# Designing a minibinder against ribosome-recycling factor

The target is ribosome-recycling factor from Mycoplasmoides.

Target sequence: MTKAHYIDFFKQAADKKIQWLKEELTKIRTGRPNPKIFDNLLIESYGQKMPLISLAQVTINPPREIIIKPFDPKSNTNAIYSEIQRANIGVQPVIDGEKIRVNFPQITQETRLENIKHVKKIIEQIYQELRVVRRDALQMIKKDNHNEDLENSLKAEIEKINKNYSNQLEEIQKDKEKELLTI

Starting binder sequence: DNELPTPEERRLIEELEEAAREAIERYKDNEELNQYAKAALIQAEYFKENGGRRAMIGYFKALLKNIEEEGVDEEAMRKLKEAIRRIIEEAESN

Computed backbone of the complex, before any changes:
Amino acid sequence: MTKAHYIDFFKQAADKKIQWLKEELTKIRTGRPNPKIFDNLLIESYGQKMPLISLAQVTINPPREIIIKPFDPKSNTNAIYSEIQRANIGVQPVIDGEKIRVNFPQITQETRLENIKHVKKIIEQIYQELRVVRRDALQMIKKDNHNEDLENSLKAEIEKINKNYSNQLEEIQKDKEKELLTI
Amino acid sequence: DNELPTPEERRLIEELEEAAREAIERYKDNEELNQYAKAALIQAEYFKENGGRRAMIGYFKALLKNIEEEGVDEEAMRKLKEAIRRIIEEAESN
Repeated sequence: MTKAHYIDFFKQAADKKIQWLKEELTKIRTGRPNPKIFDNLLIESYGQKMPLISLAQVTINPPREIIIKPFDPKSNTNAIYSEIQRANIGVQPVIDGEKIRVNFPQITQETRLENIKHVKKIIEQIYQELRVVRRDALQMIKKDNHNEDLENSLKAEIEKINKNYSNQLEEIQKDKEKELLTI
Repeated sequence: DNELPTPEERRLIEELEEAAREAIERYKDNEELNQYAKAALIQAEYFKENGGRRAMIGYFKALLKNIEEEGVDEEAMRKLKEAIRRIIEEAESN
């Protein structure tokens, strides 16, 4: 009916693909500190399992450390340390006074290059899926419209938006590959 | 100790929750201050539902000390600190 209908269909489907891509890329290790690895960590405190963020301040200490500073070190430092060890998430915690230092091991250049190859494969998959969404949107416009001027206007807008998503994919890929190449 | 909050403690915890929500939004671009506000909110909700007066007092005293060491003199942080102080004082009187 209106321009907004076809545009919203395309944007909604494309945004979904972009969101899925961003989530998949977070699963690819960069070798740098990532506080998100603690999101599922629950610490026994006050008779209850509590998330780390309620019990400690978490900061990145470049190049490859995270510093965890418990609000109540006497009560929670050992419990936090033990849970990080138990989680077996590929990091090495060390108690340092009233704080915990978490070291993130550097990944090898070979692994880094393999991860870049994996990013390229995922990005290519998303490019292919966006081509399908674009084709479907263009087919809906053609089937629904008999006014040539309106049809041409809608196609031009879809092409403009598609280019914007393609540029978005390029930036996402560039940023992730740069992240993987940076030590 | 599983004692649920008194009506006055609950009222003060709810004021603390509101102050924490304001601070979370105010400091969305300041991760250090934002983390204090989120911690306060999570723990306020926990004690509201589960009790534990002595643990609550100890926890919020430790949190307040950390916040005070930041030295921030700004309305949202002032409100958060005051809400924390009020629940500590009320809980200690019970």

All structures and outcomes are computed, with each effect drawn from comparing predicted interfaces rather than from measurement.

## Helices 2 and 3 of the binder

The p.Ile42Leu variant's predicted binding underperforms that of the parent, the best design so far and here the starting binder. In helix 2, Ile42 rests against the target's Pro51, Ile53 and Ser54. Leucine keeps the last two but loses Pro51, suggesting that isoleucine's branching fits this patch better.

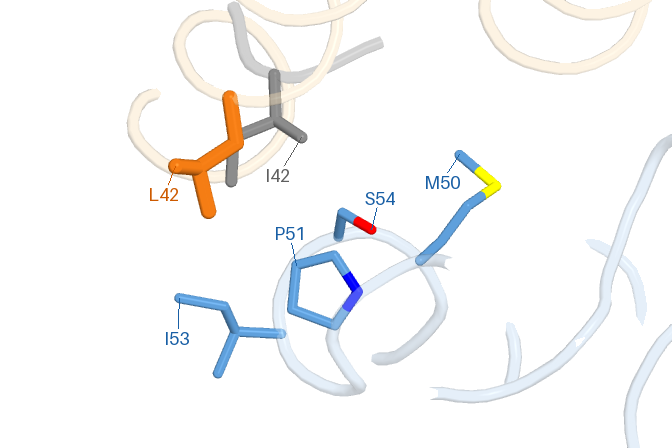
The p.Ile42Leu mutation near target Pro51, Ile53 and Ser54, with the old side chain gray, the new one orange and target residues blue. These views use one predicted model apiece and draw its polar contacts as dashes; the text goes by what most predictions agree on, which may be fewer bonds.

Modelling places p.Ala62Ile/p.Asn66Ile far below the parent. In helix 3 of the parent, Ala62 touches target Asp72, while Asn66 lies against target Phe71 and hydrogen-bonds to its backbone. Isoleucine cannot supply that side-chain bond and adds bulk at 62, but without a reliable pose the cause remains uncertain.

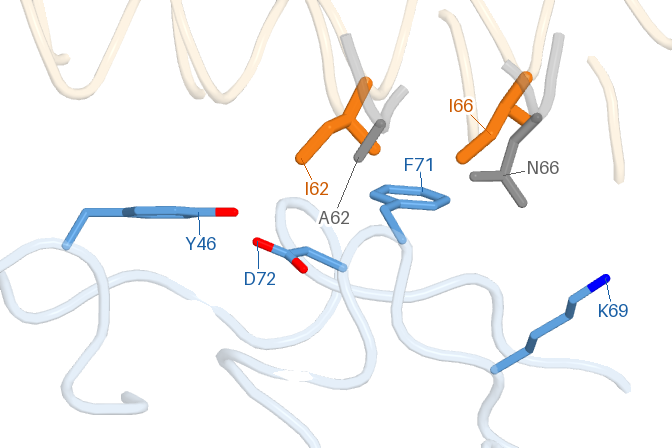
The p.Ala62Ile/p.Asn66Ile mutations with target Tyr46, Lys69, Phe71 and Asp72.

With p.Ala39Ser/p.Asn66Asp, predicted binding falls sharply. Ala39 normally nestles against the target's Ser54 and Phe71. Serine brings polarity beside that ring, and aspartate lacks asparagine's hydrogen-bond donor. Either could matter, though the variant has no dependable placement to inspect.

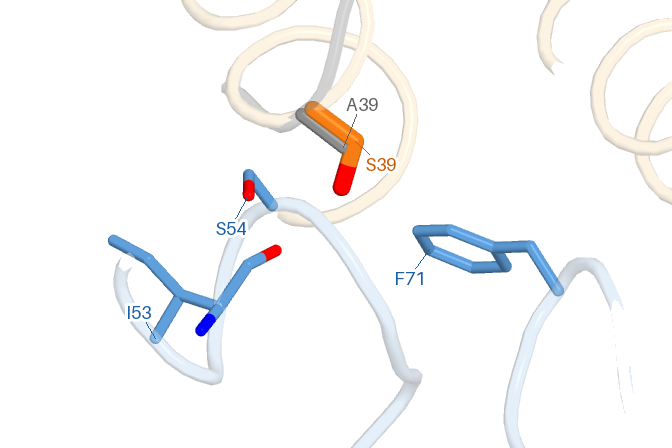
The p.Ala39Ser mutation, overlaid on the parent's pose, with target Ile53, Ser54 and Phe71.

Set against the parent, p.Tyr46Arg/p.Ile87Val shows superior predicted binding and becomes the new parent. The binder's Tyr46 touched target Gln48; the long, flexible arginine instead hydrogen-bonds to the backbone of target Lys49 and lies against Pro51. Binder Gln43 also gains a hydrogen bond to target Ser54. Position 87 makes no lasting target contact, so arginine is the likelier contributor, although it is not tested alone.

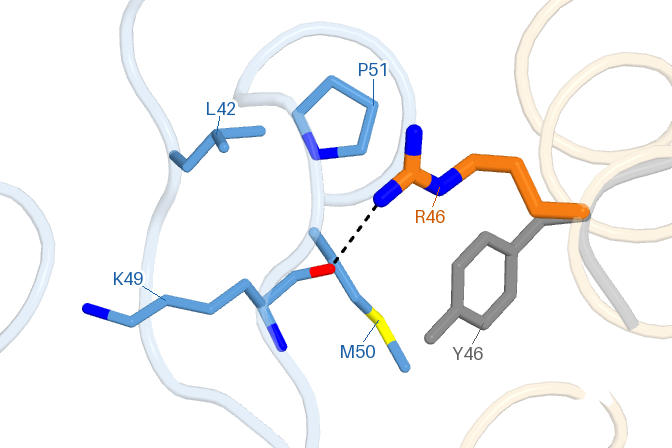
The p.Tyr46Arg mutation, with the old binder overlaid on the new pose, beside target Leu42, Lys49, Met50 and Pro51.

The p.Tyr36Leu/p.Phe47Leu/p.Leu63Phe variant is predicted to bind less well than the parent. Positions 36 and 63 retain their partners, including target Phe71, but Leu47 gives up phenylalanine's contacts with target Gln48 and Met50. Binder Asn66 also loses its hydrogen bond. These losses may outweigh a new salt bridge between binder Glu70 and target Lys69.

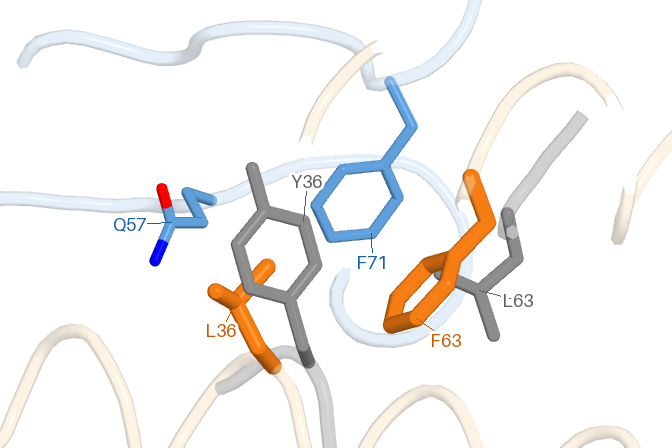
The p.Tyr36Leu and p.Leu63Phe mutations with target Gln57 and Phe71.

Modelling ranks p.Ala55Val below the parent. In helix 3, alanine touches the target's Tyr46 and Gln48, whereas valine keeps only Tyr46. Binder Gly51 loses its backbone hydrogen bond to Gln48, and binder Phe47 and Tyr59 leave target Met50. The larger side chain may prevent a close approach.

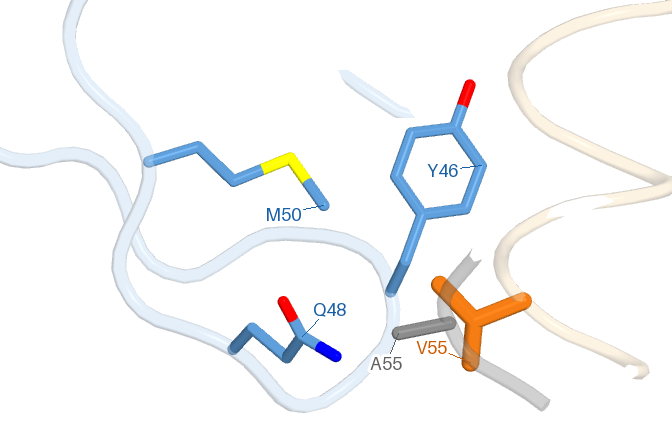
The p.Ala55Val mutation with target Tyr46, Gln48 and Met50.

For p.Ala39Arg/p.Phe47Trp/p.Leu63Ile, predicted binding is far down on the parent. The original residues cover target Ser54, Phe71, Gln48 and Met50. Arginine could be hard to fit in alanine's space, but with three mutations and no trustworthy pose, none can be singled out.

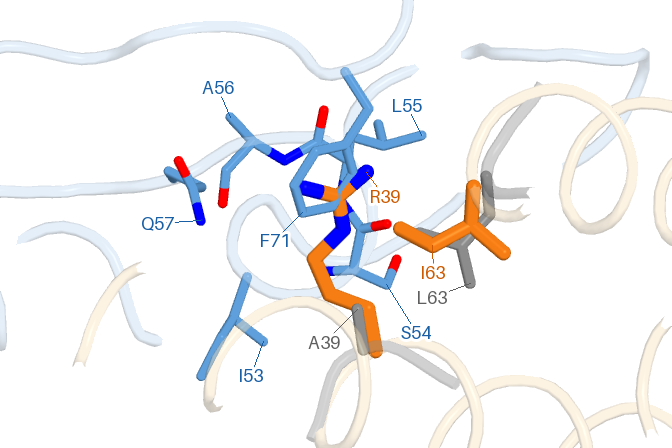
The p.Ala39Arg and p.Leu63Ile mutations, overlaid on the parent's pose, with target residues Ile53 through Gln57 and Phe71.

Compared with the parent, p.Tyr36Leu/p.Tyr59Ile/p.Asn66Tyr has better predicted binding and is carried forward. Leu36 keeps target Phe71 but loses Gln57 in this model. Ile59 retains the target's Tyr46 and Met50 while giving up Leu55 and a bond to the Ser54 backbone, which binder Gln43 now supplies. Tyr66 trades asparagine's bond to Phe71 for one to Gln57 and lies against both residues. Its ring and hydroxyl plausibly suit this mixed surface, though the gain belongs to the three mutations together.

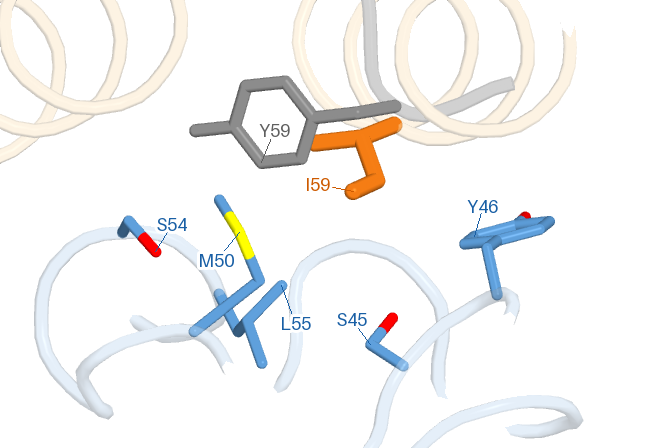
The p.Tyr59Ile mutation with target Ser45, Tyr46, Met50, Ser54 and Leu55.

## The contacts around target Met50

The p.Met56Phe variant outperforms the parent in predicted binding and replaces it. Met56, in helix 3, has no persistent target contact, while phenylalanine reaches target Gln48 and Met50. This single mutation isolates the effect, which probably comes from a broad, rigid ring covering additional surface.

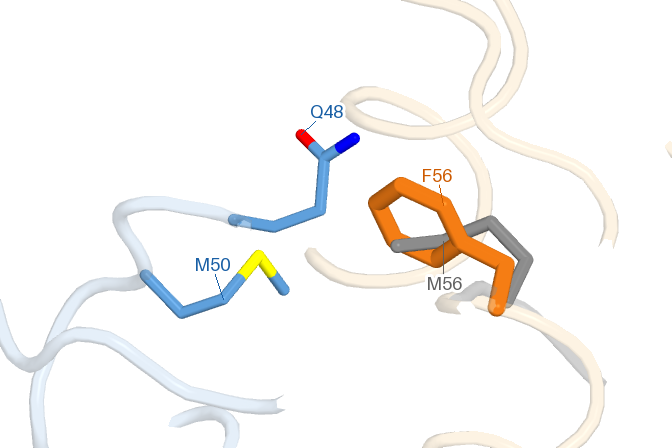
The p.Met56Phe mutation with target Gln48 and Met50.

The prediction for p.Leu36Phe/p.Gln43Phe puts it far below the parent. In the parent's current model, Leu36 touches target Gln57 and Phe71, and Gln43 bonds to the backbone of target Ser54. Phenylalanine cannot make that bond, and two added rings may crowd helix 2's face. No convincing pose emerges to settle the matter.

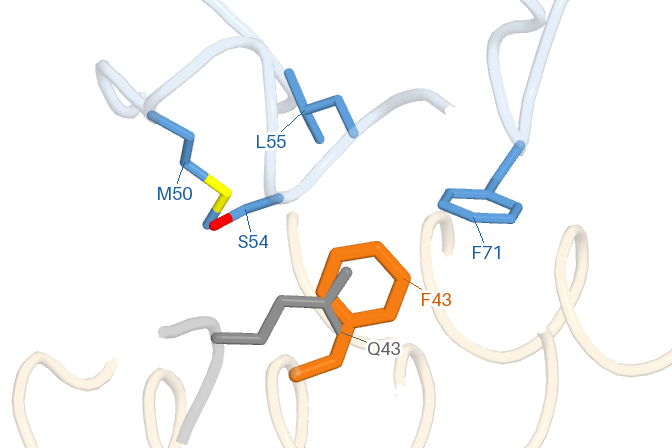
The p.Gln43Phe mutation with target Met50, Ser54, Leu55 and Phe71.

## The binder's termini and helix 3

With p.Asp1Gln, predicted binding is essentially flat, and the parent stays. The terminal aspartate only grazes target Gln48, and glutamine makes no stable contact. Binder Asn2 gains a hydrogen bond to Gln48, with no evident benefit.

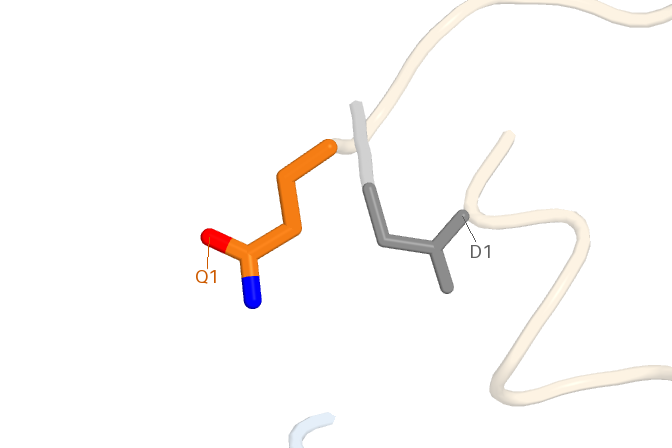
The p.Asp1Gln mutation, with no target residue near enough to draw.

Set against the parent, p.Ala91Val shows inferior predicted binding. Neither residue at this helix 4 position holds a target contact. Binder Phe56 nevertheless loses target Gln48 and Met50, and Ile42 loses Pro51, while Gln43 and Ile59 gain contacts. An indirect shift in helix packing is possible, but local contacts offer no explanation.

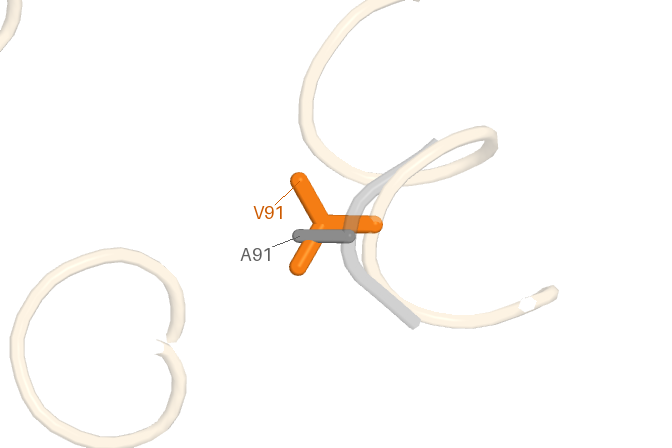
The p.Ala91Val mutation, with no target residue near enough to draw.

The p.Glu70His variant's predicted binding parallels the parent's, and it is not retained. Glu70, in helix 3, merely brushes target Gln57, and histidine finds no regular partner, so the charge here seems to matter little.

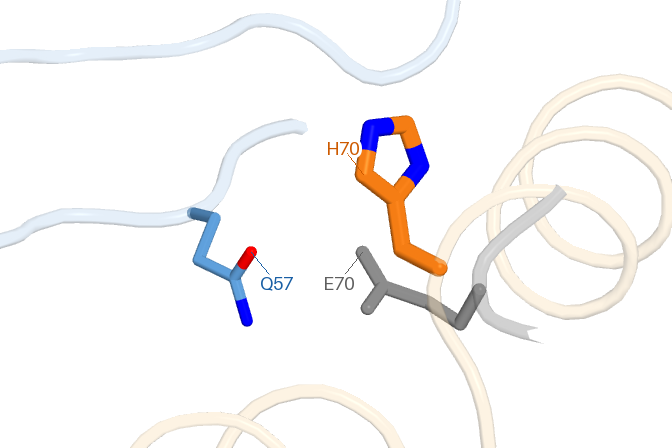
The p.Glu70His mutation with target Gln57.

## The contacts along the target's backbone and Phe71 loop

Modelling places p.Gln43Leu/p.Arg46Tyr below the parent. Leu43 still touches target Ser54, and the binder's Tyr46 covers target Met50 and Pro51, but the hydrogen bonds to the Ser54 and Lys49 backbones both disappear. Packing alone apparently does not replace these polar links, although their separate contributions are unresolved.

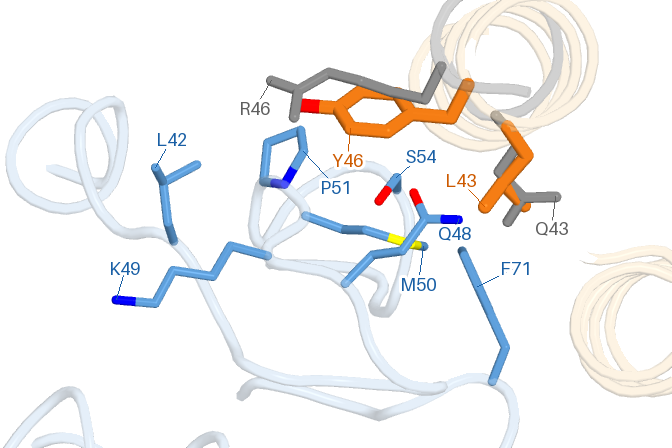
The p.Gln43Leu/p.Arg46Tyr mutations with target residues including Lys49, Met50, Pro51 and Ser54.

For p.Gly52Ser/p.Leu63Ile, predicted binding drops steeply. Loop residue 52 loses its slight contact with target Gln48, while Ile63 still meets target Phe71. Elsewhere, binder Glu32 and Arg46 lose their hydrogen bonds to target Gln57 and Lys49. Serine may restrict the loop, or isoleucine's branching may disturb helix 3; this design cannot distinguish the two.

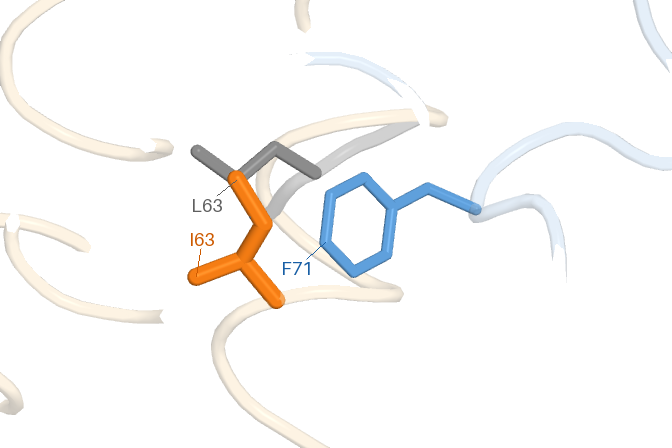
The p.Leu63Ile mutation with target Phe71.

Compared with the parent, p.Ala62Ser is about equal in predicted binding and is not kept. Serine preserves alanine's contacts with target Phe71 and Asp72 and adds a hydrogen bond to Asp72. The cost of taking water away from these polar groups may offset that bond.

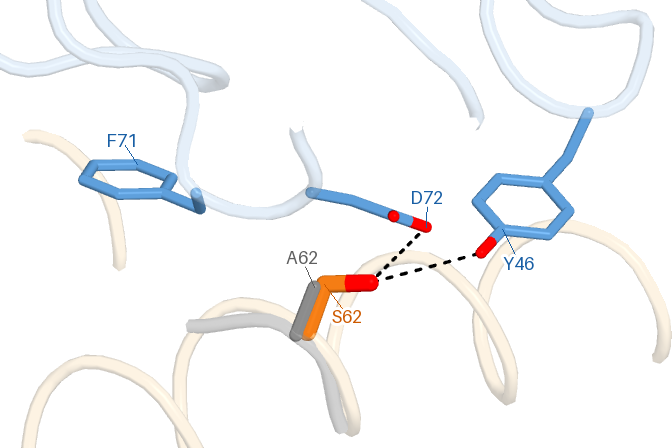
The p.Ala62Ser mutation with target Tyr46, Phe71 and Asp72.

## The whole interface

The best design overall carries p.Tyr36Leu/p.Tyr46Arg/p.Met56Phe/p.Tyr59Ile/p.Asn66Tyr/p.Ile87Val. It has a confidently modelled interface and is predicted to bind far better than the starting binder.

Final binder sequence: DNELPTPEERRLIEELEEAAREAIERYKDNEELNQLAKAALIQAERFKENGGRRAFIGIFKALLKYIEEEGVDEEAMRKLKEAIRRVIEEAESN

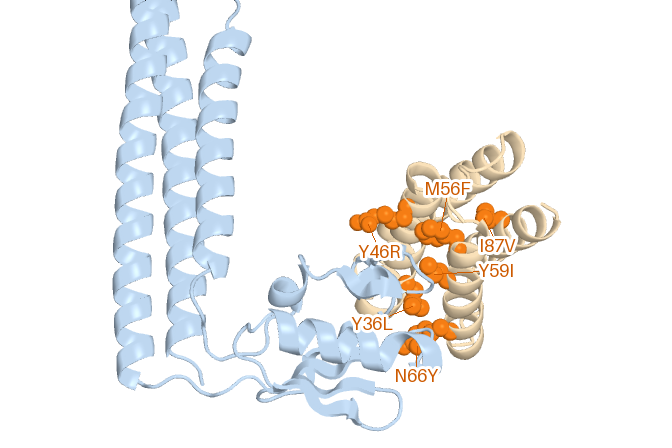
The final complex, with the target pale blue, the binder pale orange and side chains changed from the start as orange spheres.

The predictions favor a binder that covers two target patches. Around target Phe71 and Gln57, they favor Leu36, Leu63 and an aromatic hydrogen-bond partner, Tyr66, beside small residues: alanine at 39 and alanine or serine at 62. Around the target's Tyr46, Gln48, Met50 and Pro51, they favor a ring at 56, isoleucines at 42 and 59, and a compact Ala55. Long polar side chains, Gln43 and Arg46, reach the target's backbone at Ser54 and Lys49, while binder Glu32, Gln35 and Gly51 add further hydrogen bonds.

The predictions disfavor leucine at 42 and valine at 55 or 91, each tested alone. Evidence from combined mutations also cautions against replacing Ala39, Phe47, Gly52 or Leu63, adding bulk at 62, or removing the hydrogen-bond donors at 43, 46 and 66.